The nanobody covers a face of the chaperone NapD, from the Terrabacteria group, where a helix lies beside a β-strand. This surface offers acidic side chains at one end of the helix, nonpolar ones between helix and strand, and backbone groups along the strand's edge. The structures and binding effects described here may be plausible, but all are computed rather than measured.

NapD sequence: MVISSLVVETMPDRTDDVARELALREGVEVHETNGHKIVVTIEADTVDDSHDIASGFIGIEGVTGINLVYANFEDDPTLAEAGTR

Starting nanobody: QVQLVESGGGLVQAGGSLRLSCAASRYTFSTYSMAWFRRAPGKEREFVAAISWSGGSTYYADSVKGRFTISRDHAKNTVSLQMNSLRPEDTAVYYCAIDAFNFFTSRDRYYHYWGQGTRVTVSA

Initially, the binder's CDR1 loop meets the strand: Phe29 rests against target Ile58 and Thr64 through Ile66, while Ser30 and Thr31 hydrogen-bond to target Glu9 and Asn67, respectively. CDR3 covers the helix, with Arg107 and Arg109 forming salt bridges at its acidic end. Each round alters the current lead, the best design so far.

## Round 1: Asp99 and Phe101

D99H/F101L is expected to help and becomes the current lead. Asp99 has no stable partner, whereas His99 lies against target His51 and hydrogen-bonds to it. Leu101 keeps the phenylalanine's contacts with target His51, Ala54 and Ile66 but leaves Ser55 and Ile58. The binder shifts, bringing its Ala100 onto target Ile58 and pairing the backbone of its Asn102 with target Ile66. Removing a negative charge near an acidic helix may contribute, as may a better fit at 101.

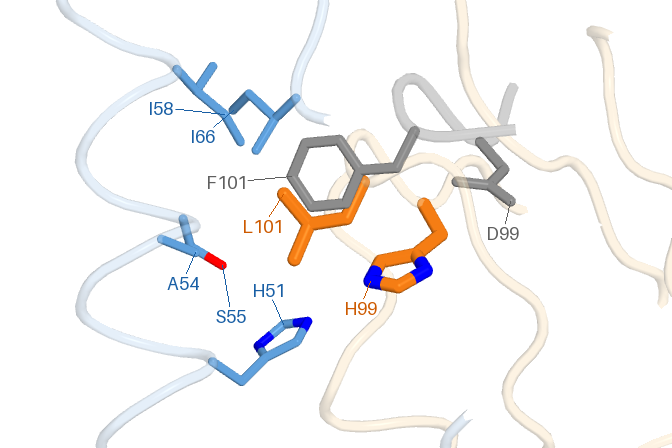
D99H/F101L with target His51, Ala54, Ser55, Ile58 and Ile66, showing old side chains in gray, new ones in orange and target residues in blue. Each close-up shows one of several predicted models, with close polar atoms joined by dashes; the text counts only contacts that most of the models share.

## Round 2: Leu101 and Phe103

L101P/F103T is expected to hurt badly, and the variant cannot be placed reliably on NapD. In the current lead, Leu101 sits between helix and strand, and Phe103 touches target Leu68, Leu79, Glu81 and Ala82. Proline restricts the backbone and threonine offers far less nonpolar surface, so either could unseat the loop.

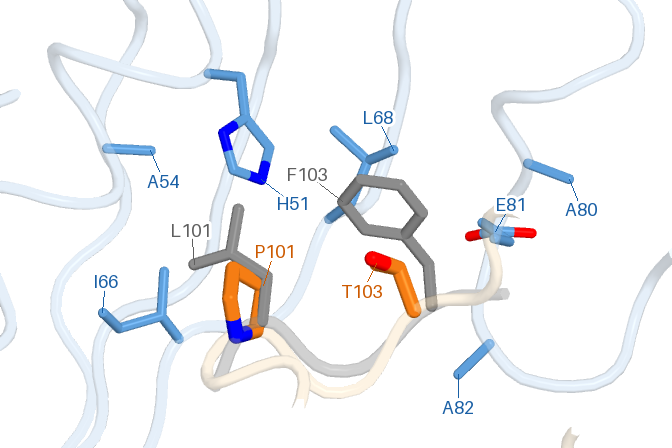
L101P/F103T laid onto the current lead's pose, near target His51, Ala54, Ile66 and Leu68.

## Round 3: Tyr59 and Tyr110

Together, Y59W/Y110N are expected to hurt. Trp59 gives CDR2 a contact with target Arg85, but Asn110 holds only target His51, giving up the tyrosine's hydrogen bond to Asp48 and its packing against Asp48 and Leu79. The binder moves, and its Asn102 loses the backbone pairing with the strand. Asparagine may be too small to replace a ring against the helix.

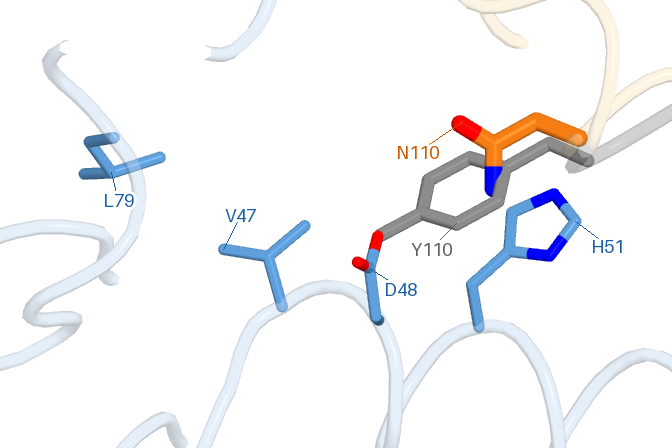
Y110N beside target Val47, Asp48, His51 and Leu79.

## Round 4: Asn102 and Phe104

N102Y/F104Y is expected to hurt greatly, leaving no dependable model of the complex. Asn102 pairs with the backbone of target Ile66 and Ala82 and hydrogen-bonds to Asn67, whereas Phe104 only grazes NapD's C-terminal tail. A bulky ring at the closely engaged position 102 is the likelier cause, though the changes are not tested separately.

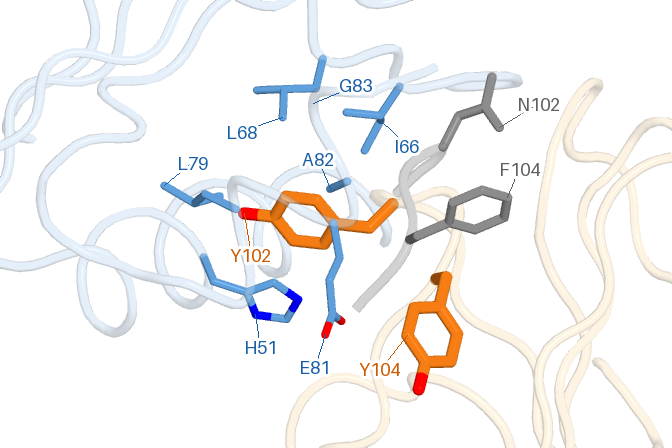
N102Y/F104Y with target Ile66, Leu68, Leu79 and Ala82.

## Round 5: His99 and Arg107

The pair H99S/R107T is expected to hurt. Neither short replacement finds a lasting partner, so the binder loses both the hold of His99 on target His51 and the salt bridge from Arg107 to target Asp48. Small hydroxyl side chains presumably lack the reach for these interactions, and threonine also lacks the charge.

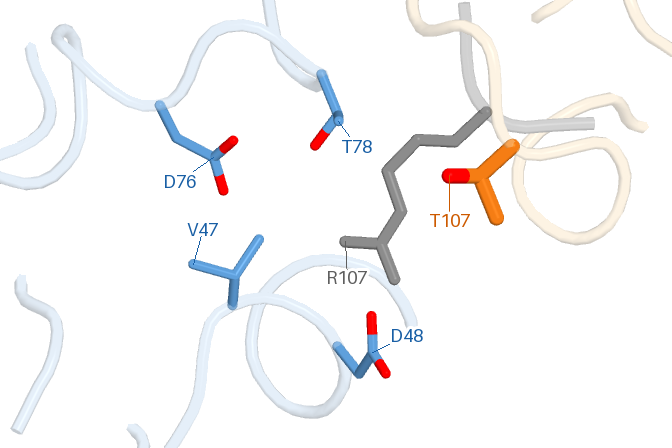
R107T near target Val47, Asp48, Asp76 and Thr78.

## Round 6: Ser30 and Phe104

Expected to help, S30T/F104L is carried forward. Thr30 keeps serine's hydrogen bonds to the backbone of target Thr64 but drops the one to Glu9. Leu104, like the phenylalanine before it, merely brushes the target's tail, and binder Phe103 loses touch with target Glu81. These contacts do not explain the gain.

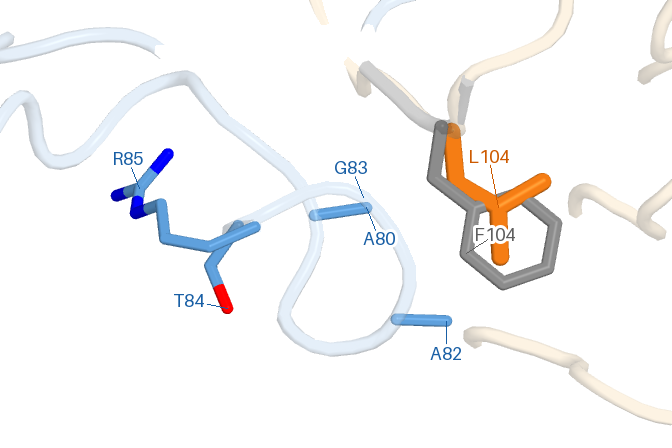
F104L alongside target Ala80, Ala82, Gly83, Thr84 and Arg85.

## Round 7: Arg107 and His112

R107K/H112V is expected to hurt severely, and the binder's placement becomes uncertain. In the current lead, Arg107 pairs with target Asp48 and touches Thr78, while His112 hydrogen-bonds to target Ser55 and leans on Ile58. Lysine keeps the charge but lacks arginine's broad hydrogen-bonding head, and a valine side chain cannot hydrogen-bond at all. Either difference could matter.

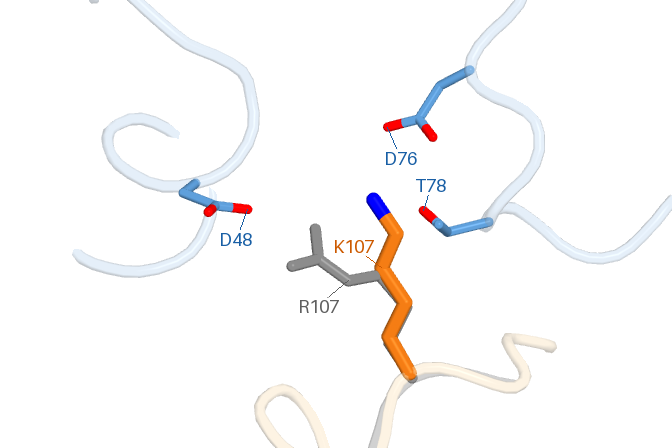
R107K laid onto the current lead's pose, with target Asp48, Asp76 and Thr78.

## Round 8: Ser106 and Arg107

S106P/R107G is expected to hurt by a wide margin. Neither new residue engages NapD, removing the salt bridge to target Asp48 and the contacts with Thr78. Other losses include a hydrogen bond from binder Thr30 to target Thr64 and the contact of binder Leu101 with target His51. Beyond the missing charge, adjacent proline and glycine residues may reshape the loop.

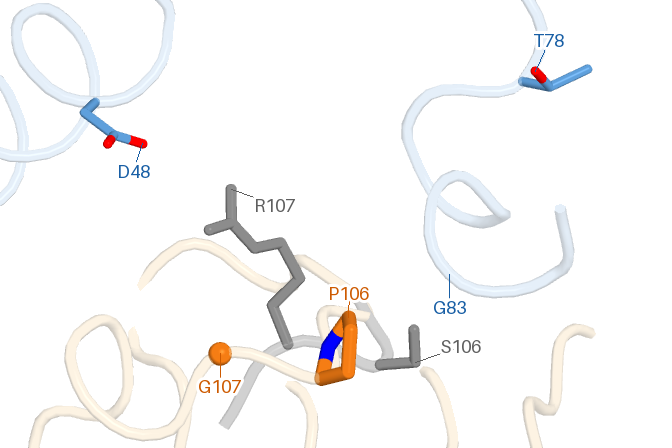
S106P/R107G with target Asp48, Thr78 and Gly83.

## Round 9: Phe103 and Tyr110

The exchange F103Y/Y110F is expected to help, and both changes join the current lead. Phe110 gives up the hydrogen bond to target Asp48 but still covers Asp48 and His51, adding contact with Val47 and a backbone hydrogen bond to His51. Tyr103 keeps target Leu68 while leaving His51 and Leu79. A plain ring may sit better against the helix, although the effect of position 110 is not isolated.

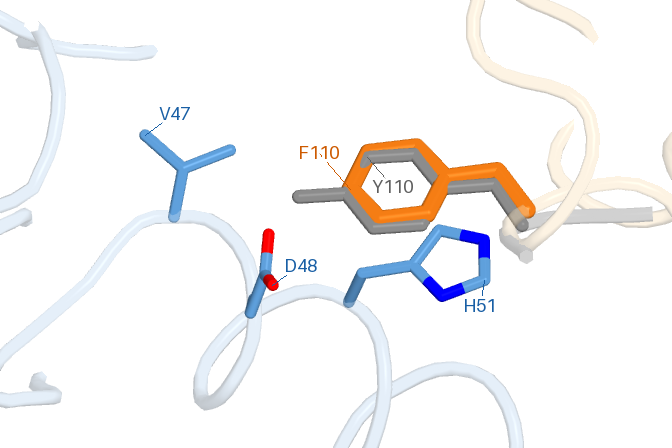
Y110F against target Val47, Asp48 and His51.

## Round 10: Ser33 and Leu104

S33L/L104F, which restores the original residue at 104, is expected to help and is kept. Neither position has a steady contact with NapD before or after. Elsewhere, binder Asn102 regains backbone pairing with target Ile66 and packing against Asn67, while hydrogen bonds seen in the preceding model, from Thr30 to target Glu9 and from His99 to target His51, disappear. Any benefit is probably indirect, perhaps through support of the loops.

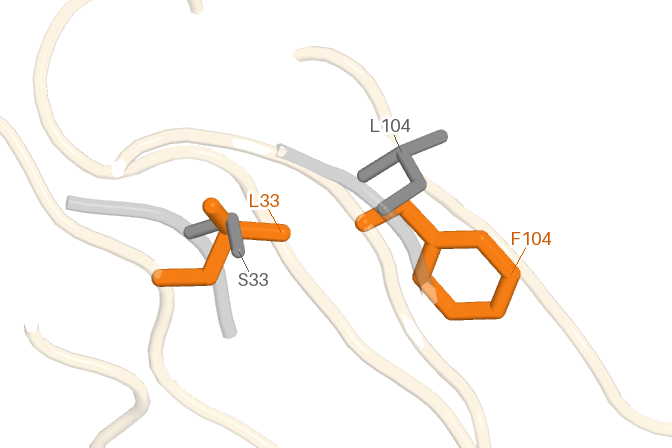
S33L/L104F, with no target residue close enough to be drawn.

## Round 11: Tyr103 and Arg107

Y103L/R107Q is expected to hurt sharply, and no convincing bound arrangement emerges. In the current lead, Tyr103 rests on target Leu68, and Arg107 pairs with target Asp48 while touching Thr84 and Arg85. Neutral glutamine cannot make that salt bridge, and leucine may fit less well than an aromatic ring.

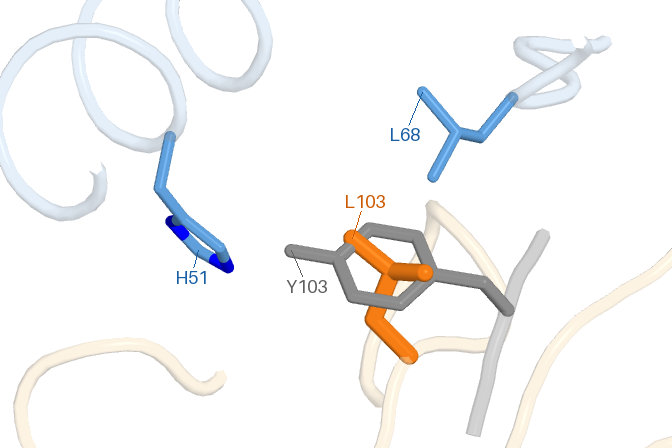
Y103L near target His51 and Leu68.

## Round 12: Thr30 and Asn102

The combination T30N/N102R is expected to hurt considerably. Arg102 retains the asparagine's bonds to target Ile66 and Asn67 and adds a salt bridge to Glu9. Asn30, however, loses the backbone pairing with target Thr64. The binder shifts, parting Thr31 from target Asn67 and Leu101 from target His51. A new charge pair apparently does not make up for a loosened hold on the strand.

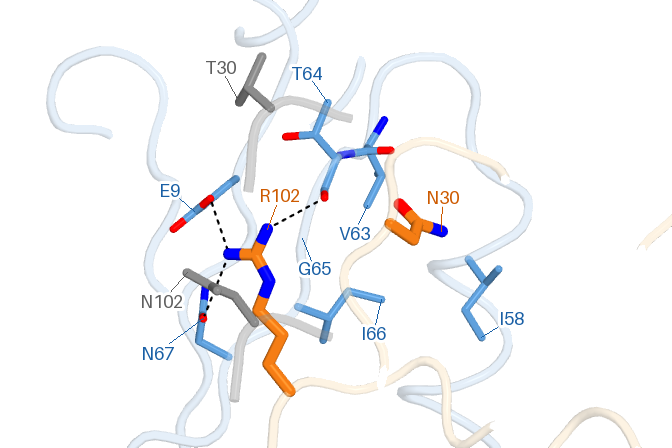
T30N/N102R with target Glu9, Ile58 and Val63 through Asn67.

## Round 13: His99 and His112

H99L/H112L is expected to hurt heavily. Position 99 only skims target His51 either way, but Leu112 loses the hydrogen bond to target Ser55 and most of the contact with Ile58. The binder slides, gaining backbone pairing with target Leu68 while losing it at Thr64, along with the bond from its Thr31 to target Asn67. This suggests that His112 helps set the binder's position.

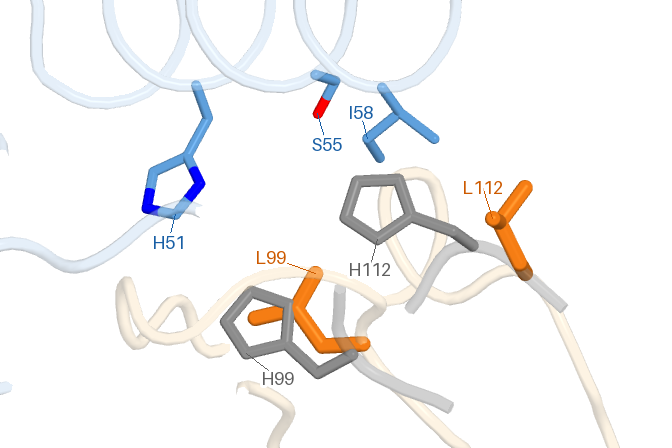
H99L/H112L beside target His51, Ser55 and Ile58.

## Round 14: Phe110 and His112

F110H/H112L is expected to hurt badly, with no trustworthy placement on NapD. Histidine puts a smaller, polar ring where Phe110 covers target Val47, Asp48 and His51, and leucine cannot supply the bond from His112 to target Ser55. Both changes may loosen the grip on the helix.

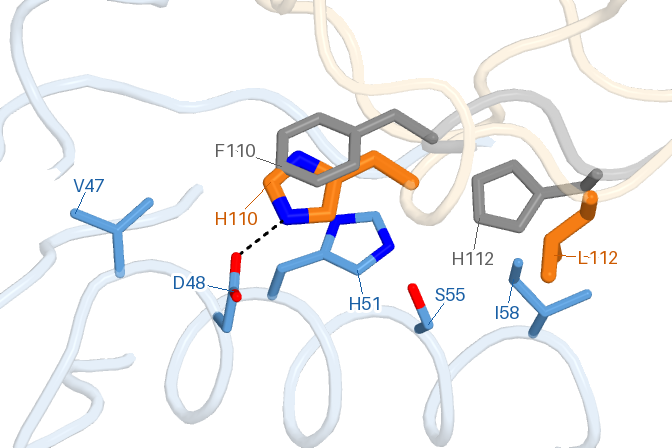
F110H/H112L with target Val47, Asp48, His51, Ser55 and Ile58.

## Round 15: His99 and Phe110

Restoring two starting residues with H99D/F110Y is expected to hurt greatly. Tyr110 keeps the phenylalanine's contacts and adds a hydrogen bond to target Asp48, while Asp99 loses only a glancing contact with target His51. Yet binder Asn102 loses its pairing with target Ile66 and its packing against Asn67. The added negative charge or an altered loop shape may outweigh the extra bond.

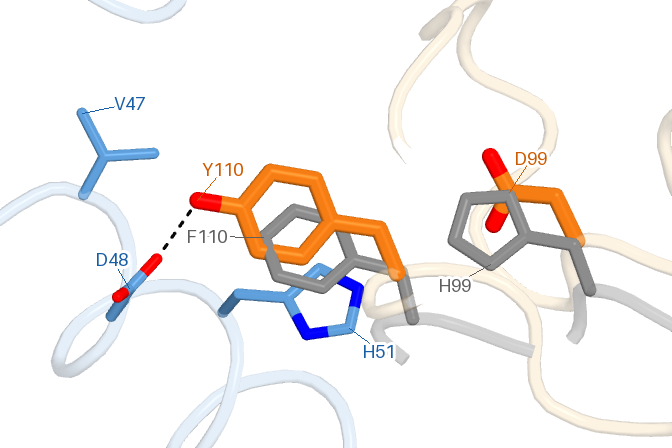
H99D/F110Y near target Val47, Asp48 and His51.

## Round 16: Thr31 and Arg107

T31M/R107H is expected to hurt severely. Met31 lacks threonine's hydroxyl and no longer hydrogen-bonds to target Asn67. His107, shorter than arginine and mostly neutral, loses target Asp48, Thr84 and Arg85, and the salt bridge from binder Arg109 to target Asp52 also breaks. Losing polar anchors on both strand and helix probably accounts for the result.

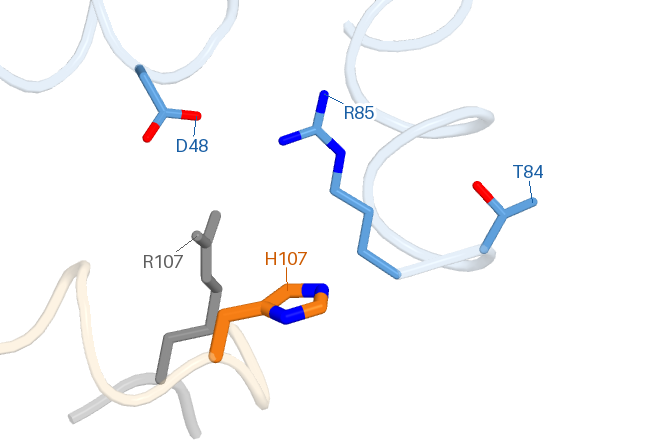
R107H with target Asp48, Thr84 and Arg85.

## The resulting design

The best design comes from round 10 and carries S30T/S33L/D99H/F101L/F103Y/Y110F. It is predicted to be a far better binder than the starting nanobody, and its interface is modelled with confidence.

Final nanobody: QVQLVESGGGLVQAGGSLRLSCAASRYTFTTYLMAWFRRAPGKEREFVAAISWSGGSTYYADSVKGRFTISRDHAKNTVSLQMNSLRPEDTAVYYCAIHALNYFTSRDRFYHYWGQGTRVTVSA

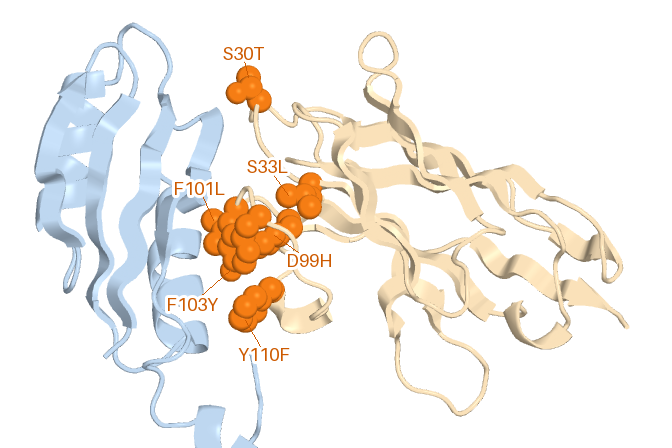
The whole final complex, with NapD in pale blue, the binder in pale orange and side chains that differ from the start as orange spheres.

## What NapD asks of a binder

The predictions favor holding helix and strand together. At the helix's acidic end, they favor long, positive side chains: binder Arg107 pairs with target Asp48, and Arg109 with Asp48 and Asp52. Every variant replacing Arg107 fares worse, even with lysine, though each carries a second change. Along the helix, they favor a nonpolar ring at binder position 110, over target Val47 and His51, and histidine at 112, which both bonds to target Ser55 and rests on Ile58.

Between helix and strand, the favored binder residues are nonpolar: Phe29, Ala100 and Leu101 cover target Ala54, Ile58 and Ile66, while an aromatic ring at 103 meets target Leu68. Along the strand they are compact and polar, with Thr30 and Asn102 pairing with the target backbone, and Thr31 and Asn102 bonding to target Asn67.

The predictions argue against prolines at the CDR3 positions tried, bulky residues at 102, aliphatic residues at 112 and aspartate at 99, with the caution that all these lessons come from paired changes. They favor preserving the backbone pairing along the strand over gaining a salt bridge or hydrogen bond at its expense.